# Mutating a minibinder against a bacterial DUF1990 protein

The target was a bacterial DUF1990 domain-containing protein.

Target sequence: MSRLEEFAPAYEFNEVHRIRIRAPRIRIYRSFKEVTAGEITLFRTLTWIRRFGRAGPEGILNAPSHEPLLDVATRTGFLLLAEDPEREIVVGTVVIAPRGVKKPSTPEQFKELVAPGVAKAVMNFQIDDAGDGAWLVSTETRVHATDASARRRFARYWTVIRPGSGFIRRMWLRAIKRRAVQLIAVT

Starting binder sequence: MSFEELMEMLREYAAMFKQFLKEYEKEKDDDDDDDDEFTDEDIRRFPEGFPVLFEWIEEELENQ

A model of the two together, with the target as the first chain:
């Protein structure tokens, strides 16, 4: 059972991407944590062009090119929810909340947040055996809304962000693969 | 969300769509079948965000 299921057993929206990687499991897991914005094809160039060379708020789309993307995420609004080394890492954030709802600061508080008008997003990276010396590496995002109002608000947002999110996540997995197999070639 | 933030979001979306089209065209001749490929459905769905972003911008302008 995945740790993603623990934090998002119910959801109204999801997105899954997968890639097969032929590399040691520990190197794949290390690559989850080490991959940077600079390693995702054209991501850094697109980020720079959008800002016209100006500094902008940090986040996934404006991440420093040299910093691991998961480190940027966890210091800019995502909470590390769970980590099972060599198998799964799970992060989460509150994407919609009414005024006065406190942002959770622990995995338990994240699970316990059920106040009306909230939408929570949970994302993992997971490694499963694909047979024949390969690993199936996946990322899934789940979004759960605590009431119909939050669900409708997120649905409009989802229409906008889903294709870009899907593109970024596919490029992310490809960067993880390149990093994991590149280290084998050097060794 | 402010008008300026919405305009930046629109610019980012357009830039991502442009890059998406480049990767989609590249994948048509790529023989690496281990990757999660972009599909014809992705092509149809990606532009659906533009009308929603324009609607959000209109709403923000009307509320000013």
């Amino acid at each position: 059972m995945s740790r993603l299921e623990e934090f998002a057993p119910a959801y109204e929206f999801n997105e899954v991407h997968r890639i097969r990687i032929r590399a040691p499991r520990i190197r794949i897991y290390r690559s989850f944590k080490e991959v940077t914005a600079g390693e995702i094809t054209l991501f850094r160039t697109l980020t720079w062009i959008r800002r016209f060379g100006r500094a902008g708020p940090e986040g996934i789309l404006n991440a420093p090119s040299h910093e691991p993307l998961l480190d940027v995420a966890t210091r800019t609004g995502f909470l590390l929810l769970a980590e099972d080394p060599e198998r799964e890492i799970v992060v989460g954030t509150v994407v919609i909340a009414p005024r006065g709802v406190k942002k959770p600061s622990t995995p338990e508080q994240f699970k316990e947040l059920v106040a009306p008008g909230v939408a929570k997003a949970v994302m993992n990276f997971q490694i499963d055996d694909a047979g024949d010396g390969a690993w199936l590496v996946s990322t899934e995002t789940r979004v759960h809304a605590t009431d119909a109002s939050a669900r409708r608000r997120f649905a409009r947002y989802w229409t906008v962000i889903r294709p870009g999110s899907g593109f970024i996540r596919r490029m992310w997995l490809r960067a993880i693969k390149r990093r994991a197999v590149q280290l084998i070639a050097v060794t | 969300m402010s008008f300026e933030e919405l305009m930046e979001m629109l610019r980012e979306y357009a830039a991502m769509f442009k890059q998406f089209l480049k990767e989609y065209e590249k994948e048509k001749d790529d023989d690496d079948d281990d990757d999660d490929e972009f599909t014809d459905e992705d092509i149809r769905r990606f532009p659906e965000g533009f009308p929603v972003l324009f609607e959000w911008i209109e709403e923000e302008l009307e509320n000013q």

All structures and binding outcomes here were computed rather than measured.

## Trial 1: p.Arg11Lys, p.Glu37Asp, p.Phe46Leu, p.Gly49Ala

The binder bearing these four mutations was predicted to stick to the target less well than the starting design. They were mostly conservative swaps, spread over helix 1 (position 11), the connecting loop (37) and helix 2 (46 and 49). Neither binder had a reliable placement on the target, so contacts could not explain the difference. The starting sequence remained the working design.

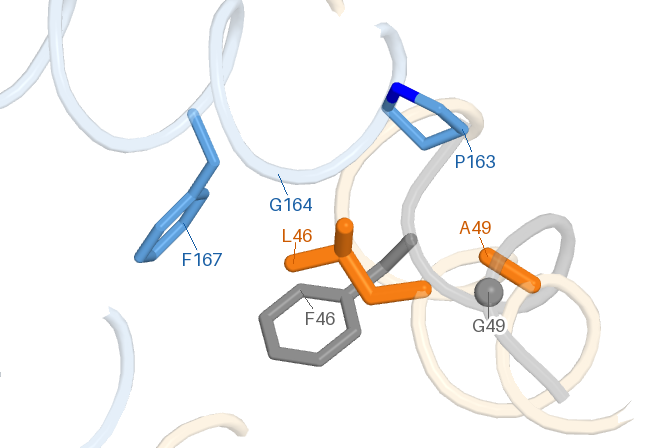
Binder p.Phe46Leu and p.Gly49Ala with target Pro163, Gly164 and Phe167, showing old side chains in gray, new ones in orange and target residues in blue. These views use one predicted model apiece and draw its polar contacts as dashes; the text goes by what most predictions agree on, which may be fewer bonds.

## Trial 2: p.Met9Ser, p.Trp56Arg

If I had to sum up this pair's predicted effect in a word, it'd be "worse". Each helix traded a large hydrophobic side chain for a polar one. That may have removed useful packing surface, but neither model docked convincingly enough to tell. Both mutations were dropped.

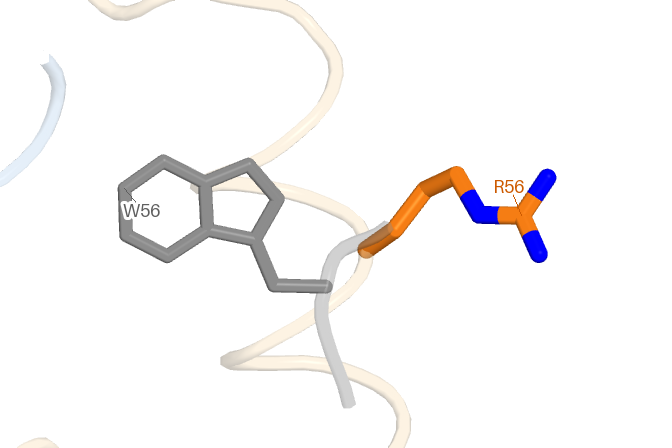
Binder p.Trp56Arg, with no target residue close enough to draw.

## Trial 3: p.Glu8Asp, p.Glu12Asp, p.Tyr13Leu, p.Phe46Tyr

Relative to the working design, this set seemed to disfavor complex formation in the prediction. Helix 1 had two acids shortened and an aromatic ring removed, while position 46 gained a hydroxyl. Aspartate generally suits helices less well than glutamate, but without a trustworthy complex the cause stayed open. The set was discarded.

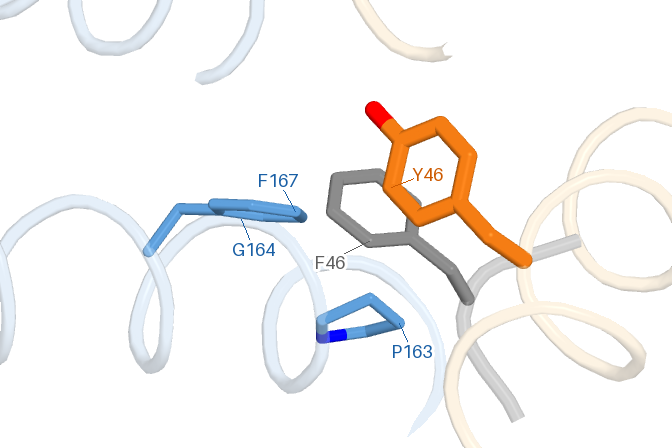
Binder p.Phe46Tyr with target Pro163, Gly164 and Phe167.

## Trial 4: p.Glu37Ile, p.Gly49Gln

This double variant showed a loss in computed affinity. A loop acid became a branched hydrophobe, and a helix 2 glycine acquired a polar side chain. The binding mode was uncertain before and after, leaving no contacts to interpret, and neither mutation was kept.

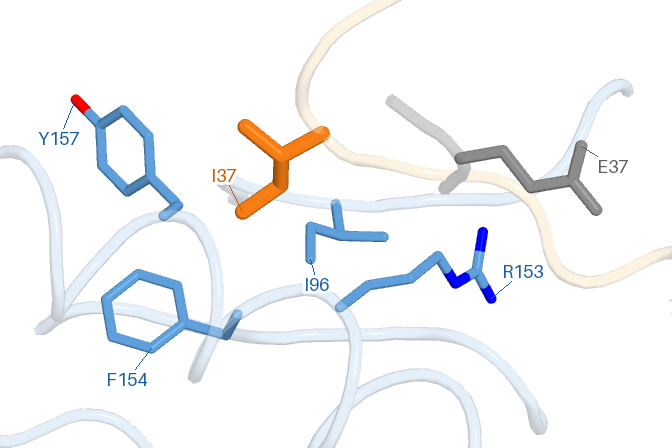
Binder p.Glu37Ile with target Ile96, Arg153, Phe154 and Tyr157.

## Trial 5: p.Phe20His, p.Leu53Gly, p.Glu55Gln

Introduced into the binder, these mutations compromised its predicted affinity. Helix 1 received a more polar ring, and helix 2 lost a leucine side chain and a charge. Glycine may have weakened that helix, though the unresolved docking offered no evidence. The working design stayed as it was.

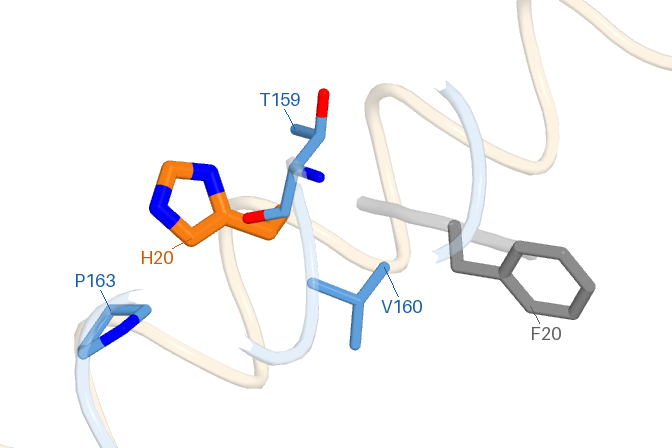
Binder p.Phe20His with target Thr159, Val160 and Pro163.

## Trial 6: p.Asp34Tyr, p.Asp36Tyr, p.Phe46Asp

These three mutations likely made for a looser binder, going by the prediction. They put two aromatic rings into the acidic loop and replaced one in helix 2 with a charge. No dependable interface appeared to explain the result, and they were set aside.

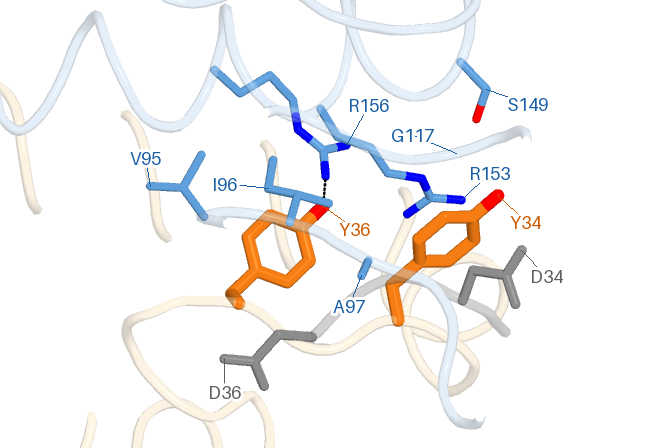
Binder p.Asp34Tyr and p.Asp36Tyr with target residues including Val95, Ile96, Arg153 and Arg156.

## Trial 7: p.Glu8Gln, p.Gln19Ile, p.Glu27Lys, p.Phe46Tyr

The binder bearing this set was predicted to hold the target less well than the working design. Helix 1 became less acidic and gained a hydrophobe, and helix 2 again carried tyrosine at 46. Its position on the target was too uncertain to suggest a reason, so the starting sequence stayed in place.

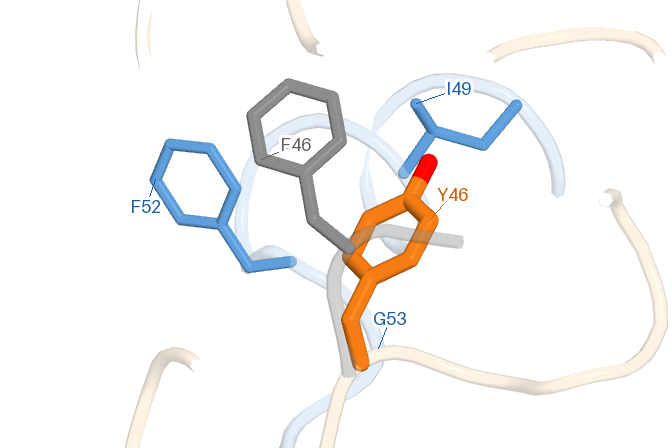
Binder p.Phe46Tyr with target Ile49, Phe52 and Gly53.

## Trial 8: p.Met16Leu, p.Gln19Met, p.Asp36Val, p.Arg45Gln

If I had to sum up the prediction for these four, it'd be "much better". Where there had been no credible complex, a well-defined one appeared. In helix 1, Leu16 packed against target Leu46 and Phe167, and Met19 against target Leu42 and Phe167. The loop's Val36 lay against target Ile19, Arg170, Leu173 and Arg174, while Gln45 in helix 2 touched target Arg162.

The hydrophobic patch around target Phe167 plausibly offered helix 1 a good seat for nonpolar side chains. No single mutation could take the credit, and all four entered the working design.

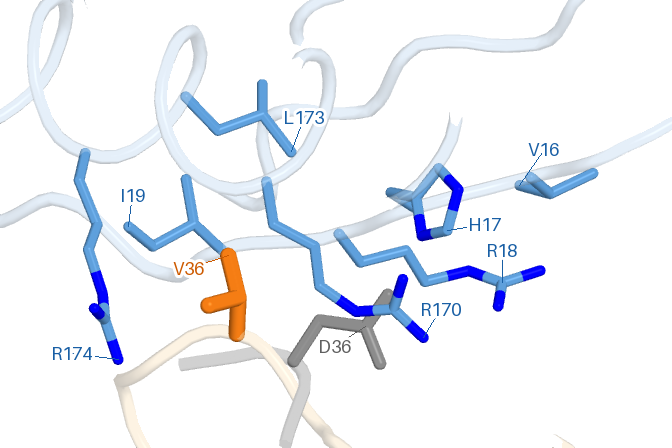
Binder p.Asp36Val with target residues including Ile19, Arg170, Leu173 and Arg174.

## Trial 9: p.Leu16Ala, p.Glu23His, p.Asp33Ser, p.Asp42Asn

Relative to the working design, this set was predicted to strongly disfavor complex formation, and the defined binding mode vanished. Binder Leu16 had covered target Leu46 and Phe167, which alanine was probably too short to do. Binder Glu23 had touched target Phe167 and formed a salt bridge with Arg174, while Asp42 in helix 2 had paired with target Arg170. The loop's Asp33 had only grazed target Arg20. Lost packing and lost charge pairing could both have contributed, and the set was rejected.

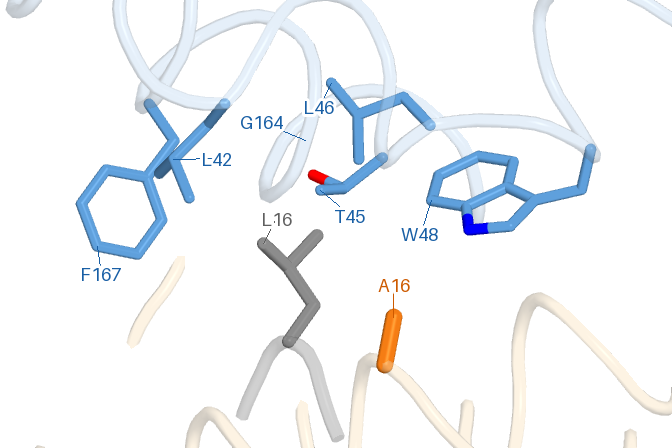
Binder p.Leu16Ala with target residues including Leu42, Leu46, Gly164 and Phe167.

## Trial 10: p.Tyr13Gln, p.Asp35Leu, p.Phe46Tyr, p.Glu55Val

This variant showed a large loss in computed affinity and no longer docked reliably. Binder Tyr13 had packed against target Trp48, Val160 and Pro163, and binder Phe46 against Pro163. Binder Asp35 and Glu55 had formed salt bridges with target Arg174 and Arg156, respectively. The mutations thus added polarity at nonpolar contacts and removed acids facing arginines, either of which might have hurt. None was kept.

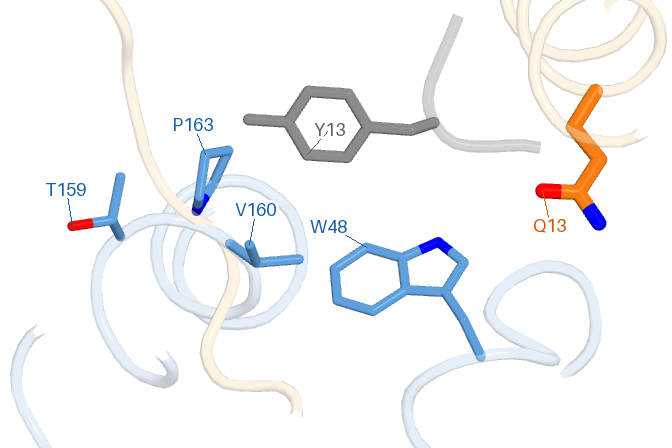
Binder p.Tyr13Gln with target Trp48, Thr159, Val160 and Pro163.

## Trial 11: p.Met19Gln, p.Val36Glu, p.Pro47Arg

Introduced into the binder, this trio improved its predicted affinity. The restored Gln19 touched target Leu42 and Phe167 just as methionine had, and position 47 in helix 2 made no lasting contact before or after.

The clearest change was at 36, where valine had only packed. Glutamate hydrogen-bonded to target His17 and the Arg18 backbone, packed against His17 and Arg170, and used its own backbone to bond with Arg174. Its reach and polar tip may have tied the loop to the target's strand, although it was not tested alone.

Elsewhere, binder Asp32 gained a salt bridge to target Lys177, and binder Glu8 and Asp35 gained packing on target Arg51 and Arg174. The salt bridges from binder Glu23 and Glu55 disappeared. All three mutations were carried forward.

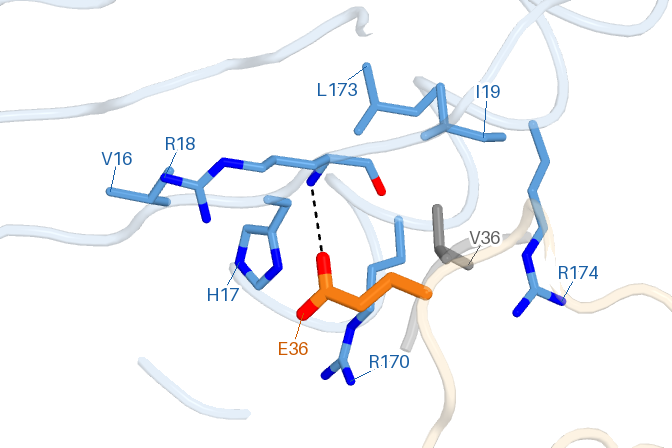
Binder p.Val36Glu with target residues including His17, Arg18, Arg170 and Arg174.

## Trial 12: p.Asp33Pro, p.Gln45Arg

This pair likely made for a tighter binder, according to the prediction. Proline gave up the loop's faint touch on target Arg20. Binder Gln45 had packed against target Arg162 and Pro163, and the restored arginine kept the Pro163 contact while bringing a like charge near Arg162. Meanwhile, binder Met9 gained packing on target Tyr157, and binder Gln19 on target Phe43.

Contacts at the mutated sites did not explain the gain, though proline may have stiffened the loop in a useful shape. Both mutations joined the working design.

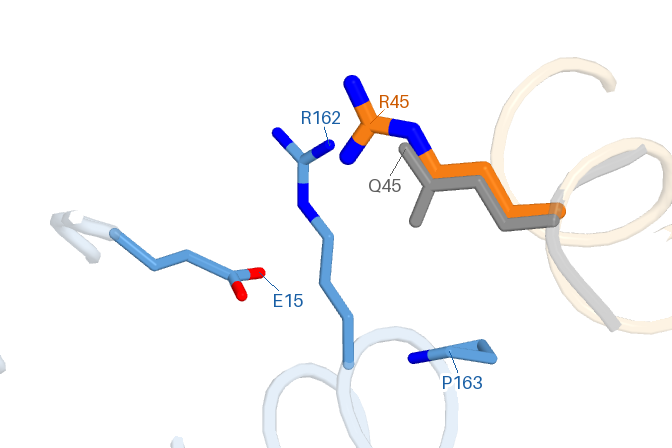
Binder p.Gln45Arg with target Glu15, Arg162 and Pro163.

## Trial 13: p.Phe20Asn, p.Phe46Met

The binder bearing this pair was predicted to stick far less well than the working design, with no convincing placement left. Binder Phe20 had packed against target Phe167, and binder Phe46 against target Pro163 and Gly164. Flat rings suit the exposed helix surface at a proline and glycine, as well as a neighboring aromatic. Small, polar asparagine and flexible methionine probably could not reproduce that fit, though their effects were not separated. Both phenylalanines stayed.

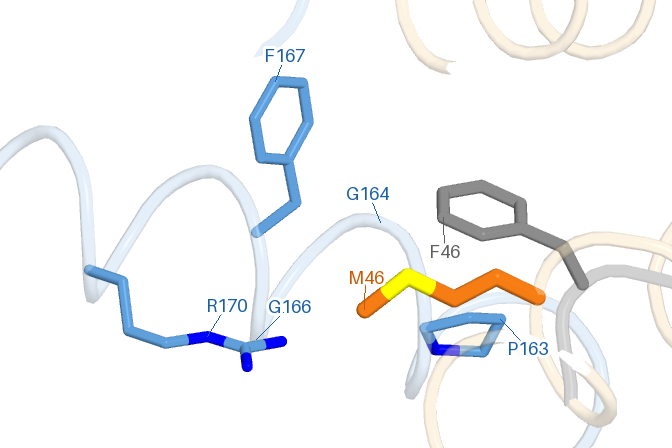
Binder p.Phe46Met with target residues including Pro163, Gly164 and Phe167.

## Trial 14: p.Glu12Asp, p.Asp35Asn

If I had to sum up this pair's predicted effect in a word, it'd be "neutral". Binder Glu12 had no persistent contact, and aspartate only brushed target Leu46. Binder Asp35 had formed salt bridges with target Arg174 and Lys177. Asparagine kept the packing on Arg174 and hydrogen-bonded to Lys177, suggesting that a similarly sized polar group could stand in for the acid.

Binder Met9, Gln19 and Val52 lost contacts with target Val160, Phe43 and Arg156, respectively, at no clear net cost. The working design was unchanged.

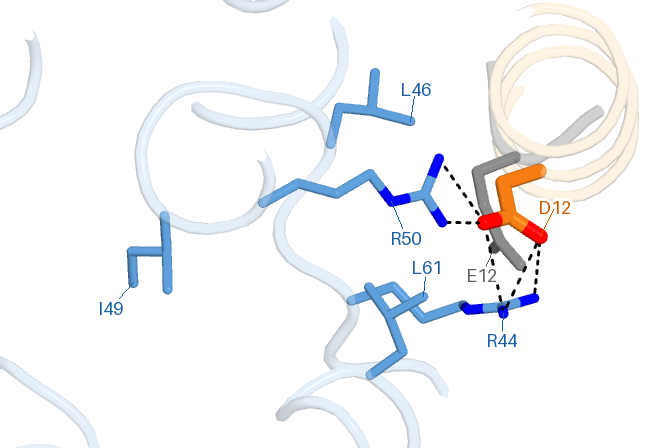
Binder p.Glu12Asp with target residues including Arg44, Leu46 and Ile49.

## Trial 15: p.Met7Leu, p.Met9Leu, p.Glu23Val

Relative to the working design, these helix 1 mutations seemed to leave predicted complex formation about the same. Position 7 stayed off the interface. Binder Leu9 kept methionine's contact with target Val160 and exchanged Tyr157 for Trp48 and Arg51. Binder Val23 touched target Phe167 as glutamate had, so packing apparently mattered more than charge there.

Binder Arg45 gained a salt bridge to target Glu15 and packing on Arg162, while binder Arg11 approached the like charge of target Arg44. The set was not adopted.

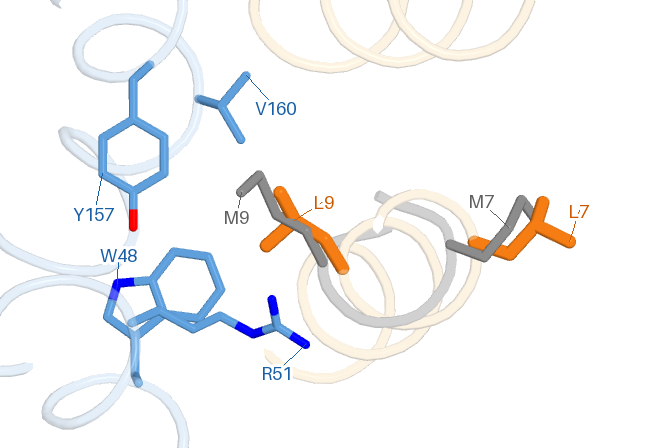
Binder p.Met7Leu and p.Met9Leu with target Trp48, Arg51, Tyr157 and Val160.

## Trial 16: p.Glu12Gln, p.Leu16Met, p.Asp32Gly, p.Arg45Asp

This variant showed a large loss in computed affinity. Binder Leu16 had nestled against target Gly164, Phe167 and Ile168, whereas methionine touched only target Ile49. Binder Gln12 gained just a glancing contact with target Trp48 and Ile49. Binder Gly32 lost the salt bridge to target Lys177, which Asp34 took over. Binder Tyr13 and Gln19 also came off target Pro163 and Phe43.

Binder Asp45 lost arginine's packing on target Pro163 but formed a salt bridge with Arg162. That attractive pairing did not rescue the variant, perhaps because helix 1 was less well seated. The set was discarded.

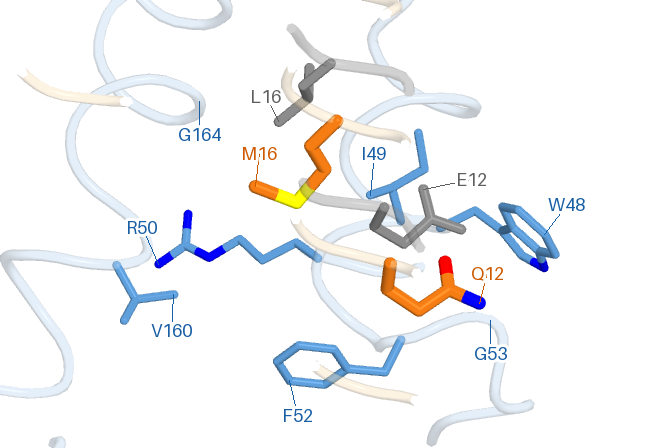
Binder p.Leu16Met and p.Glu12Gln with target residues including Trp48, Ile49, Val160 and Gly164.

## Trial 17: p.Tyr13Lys, p.Phe20Trp, p.Arg45Ala

Introduced into the binder, these mutations severely compromised its predicted affinity and left the docking unresolved. Binder Tyr13 had covered target Val160 and Pro163, a nonpolar surface probably ill suited to lysine. Tryptophan may have been too bulky where binder Phe20 met target Phe167, and alanine removed the long side chain that had reached target Pro163 from position 45. Their individual effects were unknown, and none was retained.

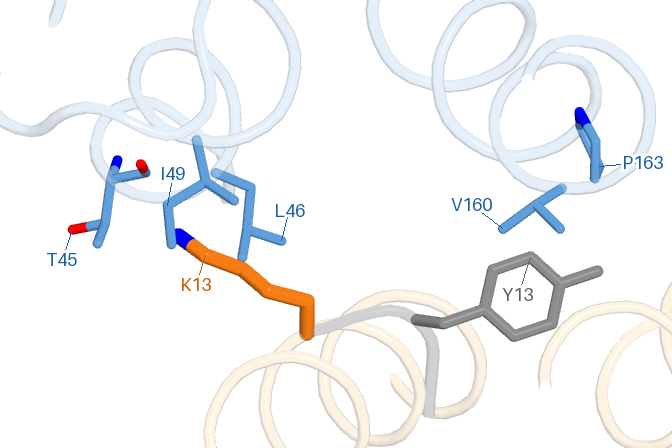
Binder p.Tyr13Lys with target residues including Leu46, Val160 and Pro163.

## The final design and what the predictions favored

The best design came from trial 12. It had a confidently modelled interface and was predicted to bind far better than the start, from which it differed by p.Met16Leu, p.Asp33Pro, p.Asp36Glu and p.Pro47Arg.

Final binder sequence: MSFEELMEMLREYAALFKQFLKEYEKEKDDDDPDDEEFTDEDIRRFREGFPVLFEWIEEELENQ

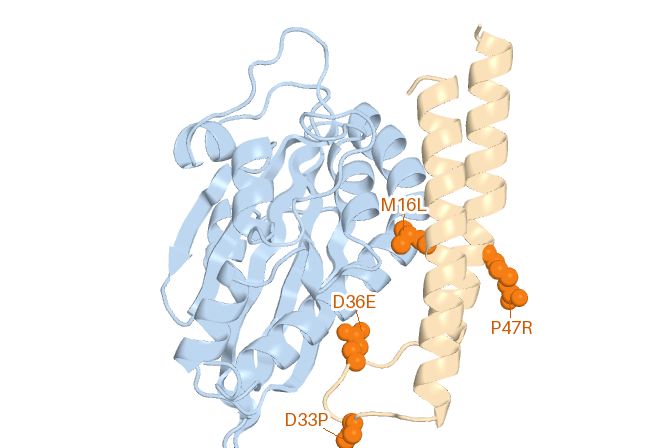
The final complex, with the target in pale blue, the binder in pale orange and side chains that differ from the start as orange spheres.

The predictions favored hydrophobic cover over the target's helical surface from Tyr157 to Met171. Binder Leu16, Phe20 and Phe38 gathered around target Phe167, and the rings of Tyr13 and Phe46 met target Pro163. Binder Met9, Val52, Leu53 and Trp56 extended that cover toward target Val160 and Tyr157.

Around this patch, the models favored acids facing basic residues. Binder Glu27, Asp32 and Asp35 engaged target Arg174 or Lys177, while Asp34, Asp42 and Glu59 paired with target Arg22, Arg170 and Arg156, respectively. Binder Glu36 and the backbone of Asp34 hydrogen-bonded to the target's strand.

Binder positions 7, 9, 12, 19, 23 and 35 tolerated some substitutions. The changes to avoid appeared to be replacing Leu16, Tyr13, Phe20 or Phe46, or trading central packing for an extra salt bridge. Since mutations always came in groups, each of these preferences remained an inference.